A nanobody against the hydrogenase assembly protein HypC, told mutant by mutant

HypC is a small chaperone that helps mature [NiFe]-hydrogenases. The site used here poses a mixed chemical problem. One side is a helix offering greasy and aromatic side chains (W67, V70, L71, V74, Y78) interspersed with polar Q69 and E77. Beside it lie strand residues I5, V23 and V46, then a more polar patch where H47 and exposed backbone must be satisfied. A binder has to bury the first without neglecting the second.

Every pose and every ranking below was computed from predicted structures; nothing was measured at the bench.

Target, HypC: MCLGIPAKIIEVDRENGVAVVDVFGNKAEVDITLVEDVEPGDYVMVHAGAAIAKVDEEQWKESFEMWKQVLEAVNREYERLYGNQSEA
Starting nanobody: QVQLQESGGGLVQAGGSLRLSCAASGSSFSDNIHGWYRQAPGKQRELLASITSDVLTKYADSVKDRFTISRDNAKNTVYLQINSLKPEDTAVYYCNSVVILSPDDLEFYWGQGTQVTVSS

Co-folded model of the target and the binder:
């Protein structure tokens, strides 16, 4: 199962088939050759460096909350493993 | 089940560079979250960098201008380029993978580590 991460289109370079997206406050370049007619402000799902689907705002928000939960859980496990261990 | 094997460590002079590799087996590599950590003697393991979906990278402030995480999904391999090395960077470097089974079901896997020693 492909897990797409929610992103928002910032800039589009149609000549080179790429776009700059925002993903959790970070800018990244993604391949947009698998989706059509994306424009700045559009919501997309990104997997392995490519936009794999154009989604509406509601779908984007649902995915955003799912990924926020995942990333927070990863952070909590890191803090648990290292904040609770005696490594001296 | 994921198995991780780090390589590319060694002895290097201060100011030098190394590229660490982490070969992964047996899972949905491109869907996983990958990270690099290090542990110096007598210190806690610290997160250096992480990469999600090739587009979300994060770095510890102490290394963000010297270290670069990347991955090659075709080779199931995560890389850490470590530049401008200092004696303080001497540590065992570990890779990590997080397998996402569901938003509430994450499995964490660790490699055995590779030693980096930076001489002055």
């Amino acid at each position: 199962m492909c897990l797409g991460i929610p992103a928002k289109i910032i800039e589009v370079d149609r000549e080179n088939g790429v776009a700059v997206v925002d993903v959790f406050g970070n800018k990244a370049e993604v391949d947009i050759t698998l989706v059509e007619d994306v424009e700045p402000g559009d919501y997309v799902m990104v997997h392995a460096g490519a936009a794999i689907a154009k989604v509406d705002e509601e779908q984007w928000k649902e995915s955003f909350e799912m990924w926020k939960q995942v990333l927070e859980a990863v952070n909590r496990e890191y803090e648990r493993l290292y904040g609770n261990q005696s490594e001296a | 089940q994921v198995q991780l094997q780090e390589s590319g460590g060694g002895l290097v002079q201060a100011g030098g560079s190394l590229r660490l590799s982490c070969a992964a087996s047996g899972s949905s590599f491109s869907d996983n979250i990958h990270g690099w950590y290090r542990q110096a003697p007598g210190k806690q393991r610290e997160l250096l960098a992480s990469i999600t979906s090739d587009v979300l990278t994060k770095y510890a402030d102490s290394v963000k201008d010297r270290f670069t995480i990347s991955r090659d999904n075709a080779k199931n391999t995560v890389y850490l380029q470590i530049n401008s090395l200092k004696p303080e960077d001497t540590a065992v470097y570990y890779c990590n993978s997080v397998v996402i089974l569901s938003p509430d079901d994450l499995e964490f896997y660790w490699g055995q580590g590779t030693q980096v020693t930076v001489s002055s």

Numbering is sequential along each chain. In the starting model, CDR1 residue D31 bonded to H47 and the backbone of L3, CDR2 covered the strands, and CDR3 lay along the helix.

1. The first mutant combined S30Q in CDR1, D54G in CDR2 and L106F in CDR3. In the parent, S30 only grazed H47, D54 packed against A48, and L106 against A73. As a variant of the parent, the triple mutant was a much weaker predicted binder of the target. The model found no reliable placement for it, so the new contacts cannot be read and the fault cannot be assigned to any one replacement. The parent stayed.

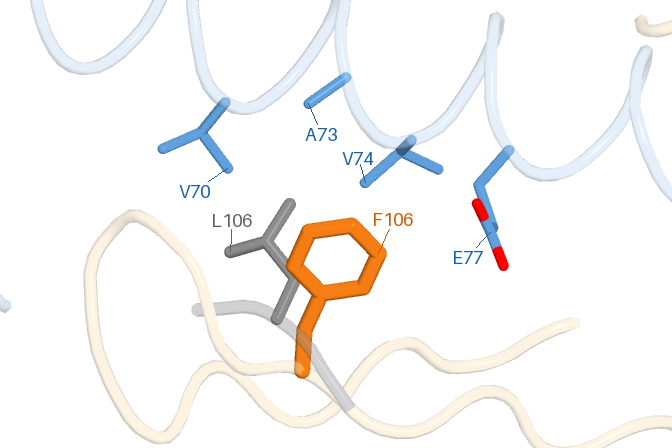
Close-up of L106F, with the old side chain gray, the new one orange, and target residues V70, A73, V74 and E77 blue. These views use one predicted model apiece and draw its polar contacts as dashes; the description keeps to bonds found in a majority of the models.

2. D54W tested the same CDR2 position alone, where the parent's aspartate packed on A48. The predicted affinity conferred by D54W trailed that of the parent by a wide margin. W54 leaned on G49 instead, while T52 lost W67, and S53 and V55 both lost V46. Tryptophan is far larger than aspartate and carries no charge; either difference may have disturbed the loop. The parent was kept.

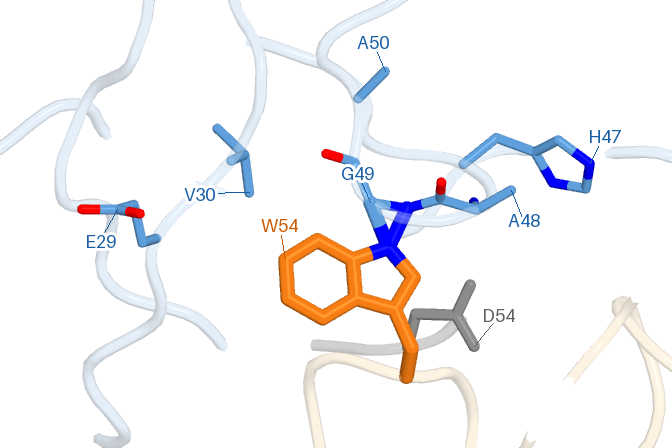
Close-up of D54W near target residues E29, V30, H47, A48, G49 and A50.

3. T57L replaced a CDR2 threonine that made only marginal contact with N26. With T57L, the binder likely ranked above the parent, and it became the new parent. L57 still made only marginal contact with N26. Elsewhere S30 gained a hydrogen bond to H47 and W110 moved from Y82 to L81, while L56 lost I5 and F24. These contacts do not clearly explain the gain.

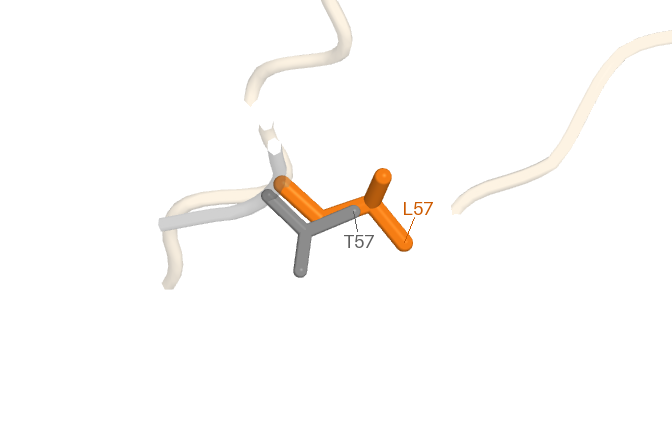
Close-up of T57L, where no target residue is close enough to be drawn.

4. The next mutant joined S53R and L56A in CDR2 to L106I in CDR3. S53 had bonded to the backbone of V46 and A48 and packed on I5; L56 had packed on N26 and L71, and L106 on A73. As a variant of the parent, this mutant was predicted to bind the target far more weakly. No trustworthy pose emerged, and the three replacements cannot be separated here. It was dropped.

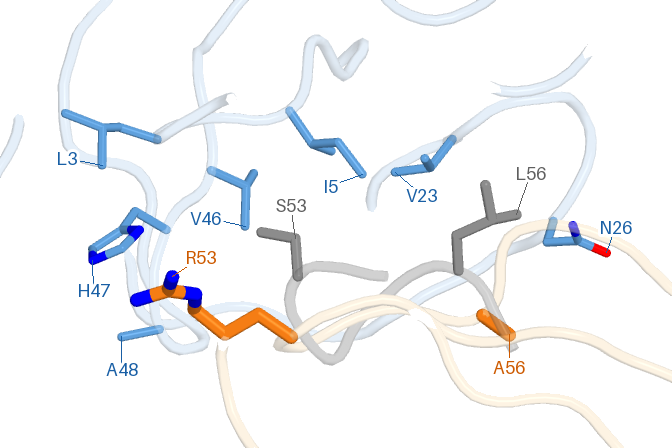
Close-up of S53R and L56A, with target residues L3, I5, V23, N26, V46, H47 and A48.

5. L106I was then made alone, at the CDR3 leucine resting on A73. Its predicted affinity trailed that of the parent, which was retained. I106 still packed on A73, but S30 lost its bond to H47, N96 its bond to Y78, and L56 its packing on L71. Isoleucine is as greasy as leucine but branches differently, so shape, not polarity, is the likelier cause.

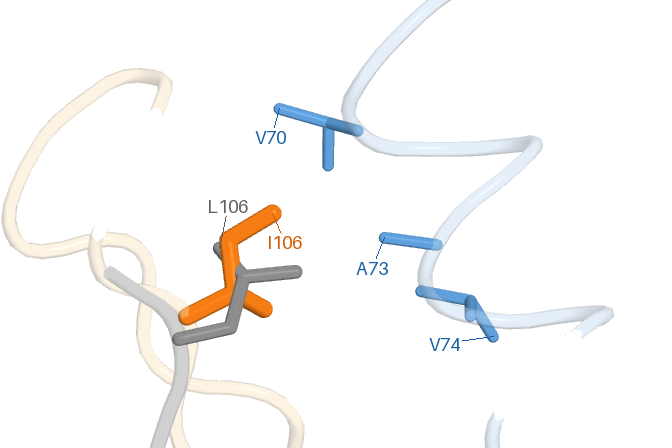
Close-up of L106I beside target residues V70, A73 and V74.

6. I33F in CDR1, L56I in CDR2 and F108L in CDR3 came together. I33 had lightly touched several helix residues, including V70 and V74; L56 had packed on N26 and L71, and F108 on V74, E77 and Y78. With these replacements, the binder likely ranked far below the parent, which remained in place. The complex could not be modelled with confidence. Losing an aromatic ring at 108 may have hurt, but the mutant does not isolate it.

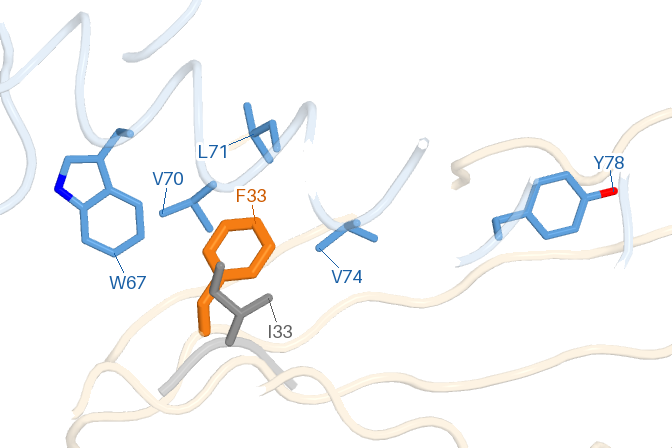
Close-up of I33F, with target residues W67, V70, L71, V74 and Y78.

7. D31L removed the CDR1 aspartate that bonded to H47 and the backbone of L3 and packed on C2 and L3. As a variant of the parent, D31L was a weaker predicted binder of the target, and was not carried forward. L31 held no lasting contact with HypC, and S30 also lost H47. Leucine cannot form the side-chain hydrogen bonds that aspartate made, which probably accounts for much of the loss.

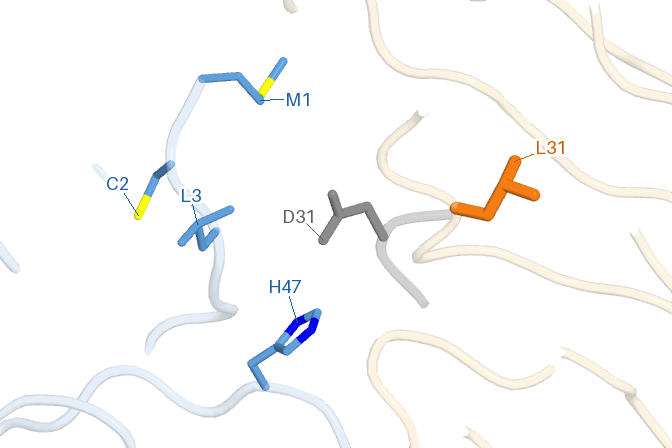
Close-up of D31L, with target residues M1, C2, L3 and H47.

8. D31I, L56E and F108L were combined next, altering the same D31 anchor, the L56 packing on N26 and L71, and the F108 packing on V74, E77 and Y78. The affinity predicted for this mutant trailed far behind the parent's, and the parent stood. Its pose was too uncertain to interpret. Putting a charge at 56, where leucine had met L71, is an obvious suspect, though the other two changes are equally entangled.

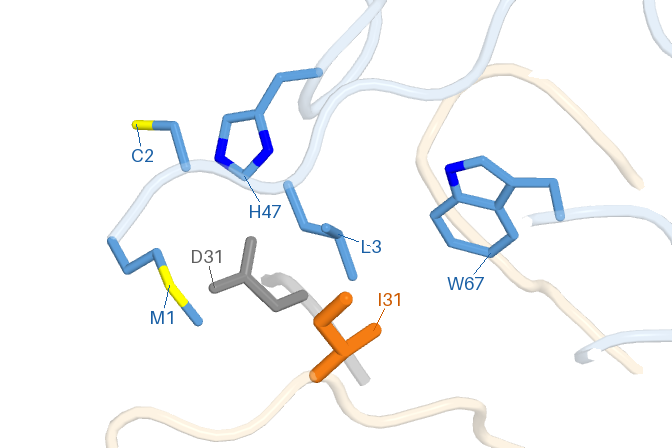
Close-up of D31I laid onto the earlier design's pose, with target residues M1, C2, L3, H47 and W67.

9. S53G stripped the side chain from the CDR2 serine that bonded to the backbone of V46 and A48 and packed on I5. With S53G, the binder likely ranked far below the parent, so the serine was kept. The model no longer placed the complex dependably. Glycine has no hydroxyl with which to make those bonds, a plausible reason for the collapse.

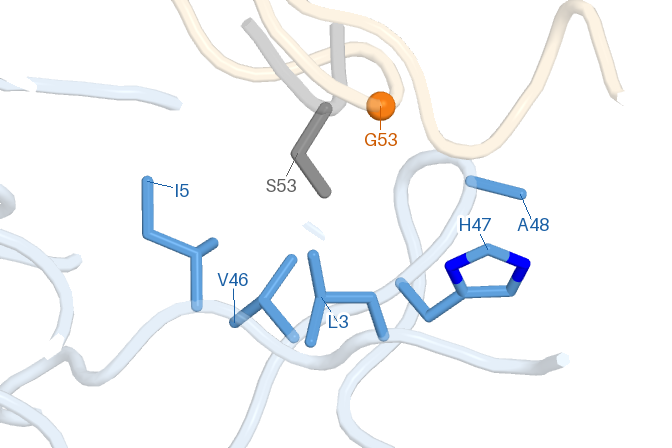
Close-up of S53G, with target residues L3, I5, V46, H47 and A48.

10. T52P changed a CDR2 threonine that packed on W67. As a variant of the parent, T52P was predicted to be a weaker binder of the target, and it was set aside. P52 packed on L71 instead; L56 gained I5 and F24 but lost L71, and the S30 bond to H47 disappeared, as did the backbone pairing of S53 with G49. Proline is rigid, and may have shifted the loop.

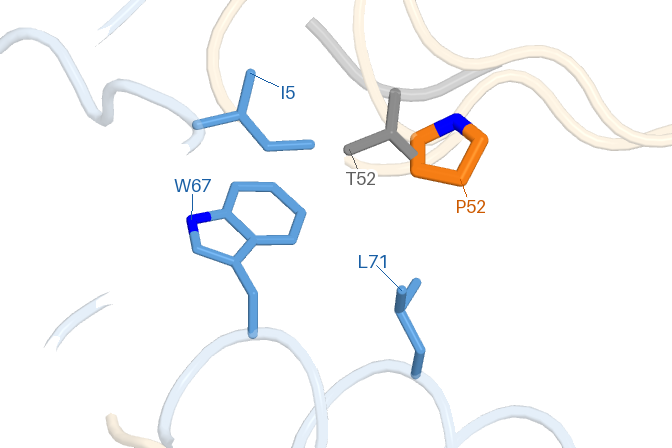
Close-up of T52P, with target residues I5, W67 and L71.

11. S53Y returned to the serine bonded to the backbone of V46 and A48, this time with a large aromatic. The predicted affinity conferred by S53Y trailed that of the parent badly, and the parent was unchanged. Y53 packed on G4, I5, H47 and W67, a broader set of contacts than before. Yet D31 lost L3 and S30 lost H47. The ring was probably too bulky for a spot that held a small polar residue.

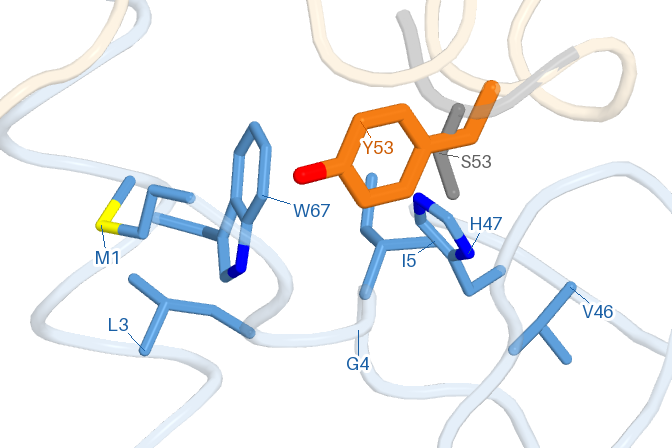
Close-up of S53Y, with target residues M1, L3, G4, I5, V46, H47 and W67.

12. D31F put an aromatic ring in place of the aspartate that bonded to H47 and the backbone of L3. With D31F, the binder likely ranked far below the parent, which was kept. No dependable pose was obtained. As with leucine, phenylalanine offers no side-chain hydrogen bond to replace those lost.

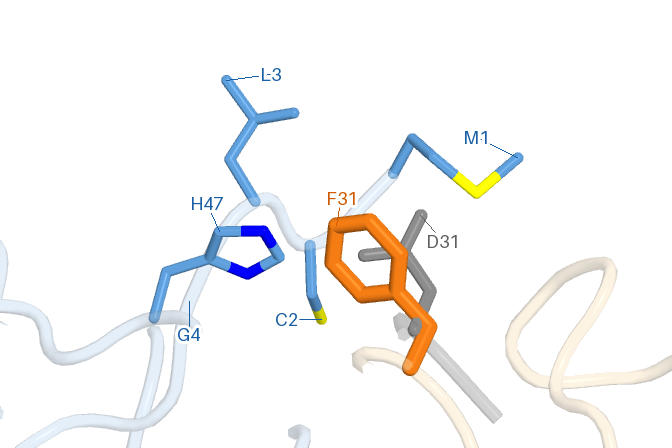
Close-up of D31F, with target residues M1, C2, L3, G4 and H47.

13. S30L in CDR1, K58L in CDR2 and F108W in CDR3 were introduced together. S30 had bonded to H47, K58 had skimmed N26, and F108 had packed on V74, E77 and Y78. As a variant of the parent, this mutant was a stronger predicted binder of the target, and all three replacements were carried forward. L30 packed on H47, L58 still skimmed N26, and W108 held V74 and E77. L56 regained I5 and F24, while S53 lost I5. More greasy surface may have helped, but the credit cannot be divided.

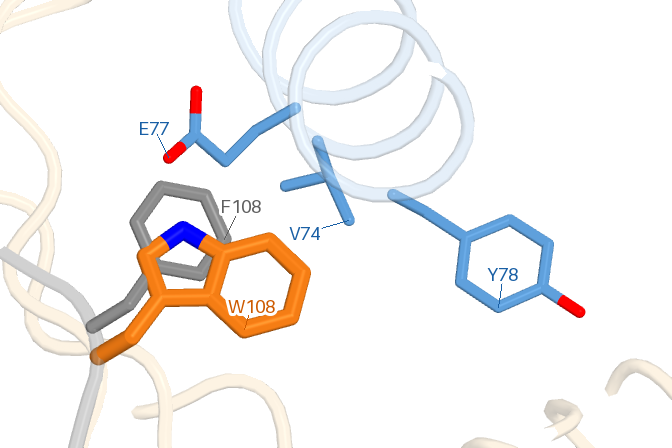
Close-up of F108W, with target residues V74, E77 and Y78.

14. D31S, V55L and L106I followed. D31 bonded to H47 and the backbone of L3, V55 packed on V23, A28 and V46, and L106 on A73 and V74. The predicted affinity of this mutant trailed the parent's by a large margin, and none of it was kept. With no reliable pose, the causes stay mixed, although L106I had already been unfavorable alone.

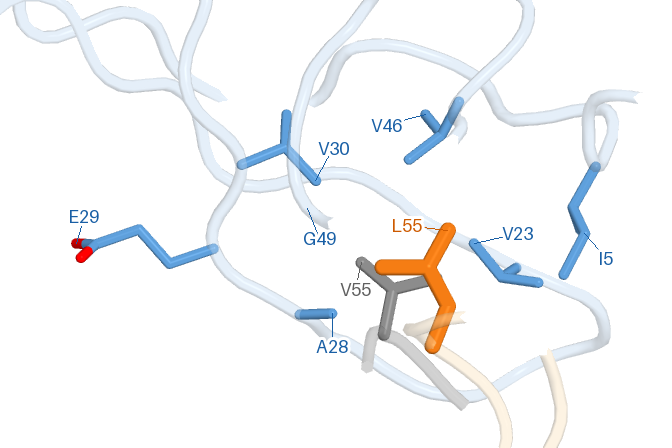
Close-up of V55L, with target residues I5, V23, A28, E29, V30, V46 and G49.

15. L56I tested the central CDR2 leucine alone; in the parent it packed on I5, V23, F24, N26 and L71. With L56I, the binder likely ranked far below the parent, and the leucine stayed. The model lost confidence in the pose. Since both residues are equally greasy, the different branching of isoleucine is the probable problem.

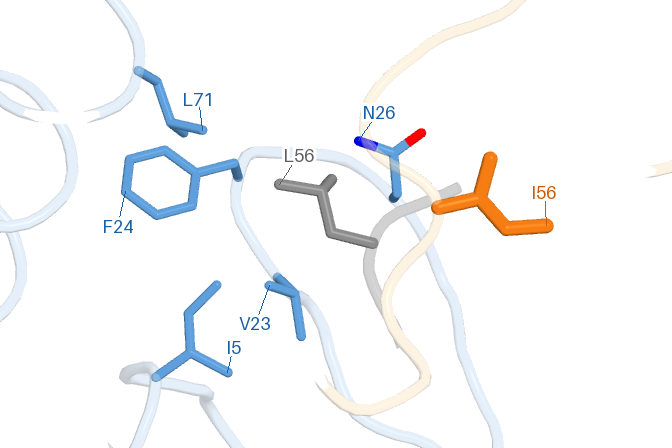
Close-up of L56I laid onto the earlier design's pose, with target residues I5, V23, F24, N26 and L71.

16. D31N was the gentlest change at the aspartate bonded to H47 and the backbone of L3. As a variant of the parent, D31N was nonetheless a far weaker predicted binder of the target, and was rejected. N31 still packed on L3, but both hydrogen bonds vanished, L30 lost H47 and I100 lost L3. Asparagine is similar in size and still polar, so the missing negative charge probably matters.

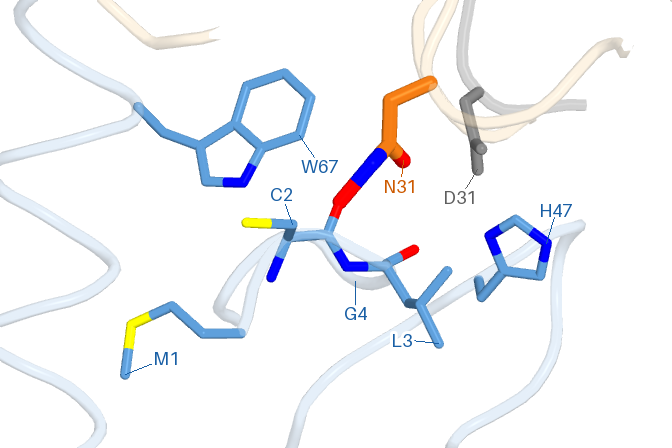
Close-up of D31N, with target residues M1, C2, L3, G4, H47 and W67.

17. V98I enlarged a CDR3 valine that scarcely met V74. The predicted affinity conferred by V98I exceeded that of the parent, and it became the new parent. I98 now packed on V74. The slightly larger greasy side chain likely reached its equally greasy neighbor better.

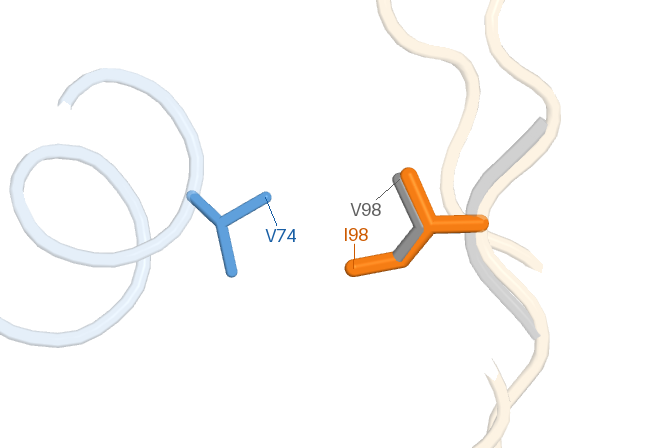
Close-up of V98I beside target residue V74.

18. D54L revisited the CDR2 aspartate packed on A48. With D54L, the binder likely ranked far below the parent, which was retained. No confident placement resulted. Leucine is close to aspartate in size, so lost charge is a reasonable suspect, though the listed contacts show no partner for that charge.

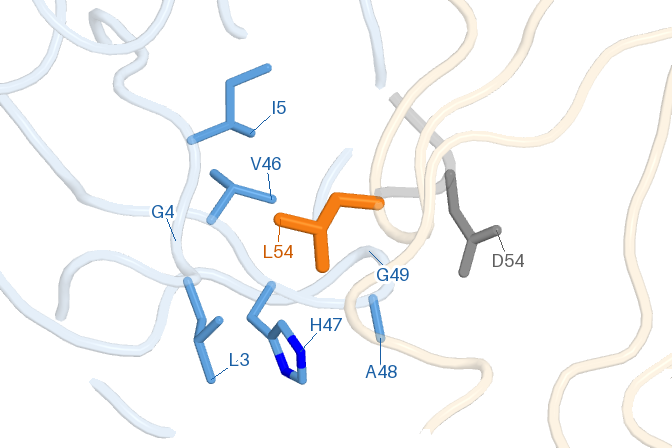
Close-up of D54L laid onto the earlier design's pose, with target residues L3, G4, I5, V46, H47, A48 and G49.

The best design was therefore the mutant from paragraph 17, carrying S30L, T57L, K58L, V98I and F108W. It was predicted to bind far more strongly than the starting nanobody, with a confidently modelled interface.

Final nanobody: QVQLQESGGGLVQAGGSLRLSCAASGSSFLDNIHGWYRQAPGKQRELLASITSDVLLLYADSVKDRFTISRDNAKNTVYLQINSLKPEDTAVYYCNSIVILSPDDLEWYWGQGTQVTVSS

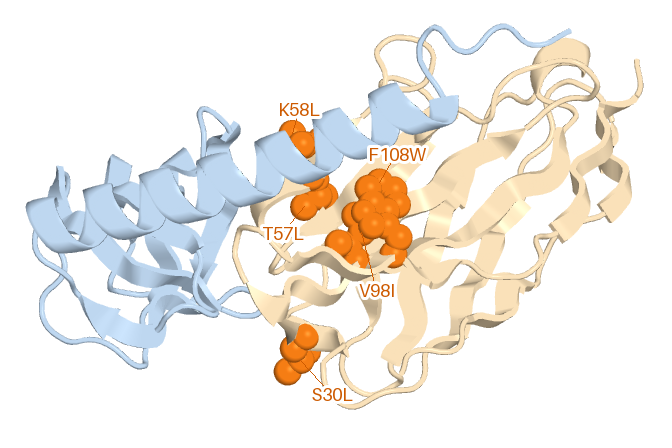
The whole final complex, with the target pale blue, the binder pale orange, and the side chains that differ from the start as orange spheres.

What the predictions favor is a greasy binder surface held in register by a few exact polar contacts. Against the helix, CDR3 wanted leucine at 106, isoleucine at 98 and an aromatic at 108; tryptophan appeared there in a successful combination, and leucine only in failed ones. In CDR2, leucine at 56 served the pocket around I5, V23 and L71, and even isoleucine was a poor substitute. Threonine at 52, against W67, was preferred to proline.

The polar edge was less forgiving. Position 31 called for aspartate facing H47 and L3, since no replacement there, greasy or polar, was tolerated. Position 53 needed a small side chain able to hydrogen bond, which serine supplied and glycine and tyrosine did not. Aspartate at 54 was also best left alone, for reasons the contacts leave open. Leucine at 57 helped by itself, while leucines at 30 and 58 were supported only as part of a group. The effects of changing I33 and V55 remain unresolved, because neither was tested alone. The main things to avoid are losing the charge at 31, crowding 53, and assuming that equally greasy side chains are interchangeable.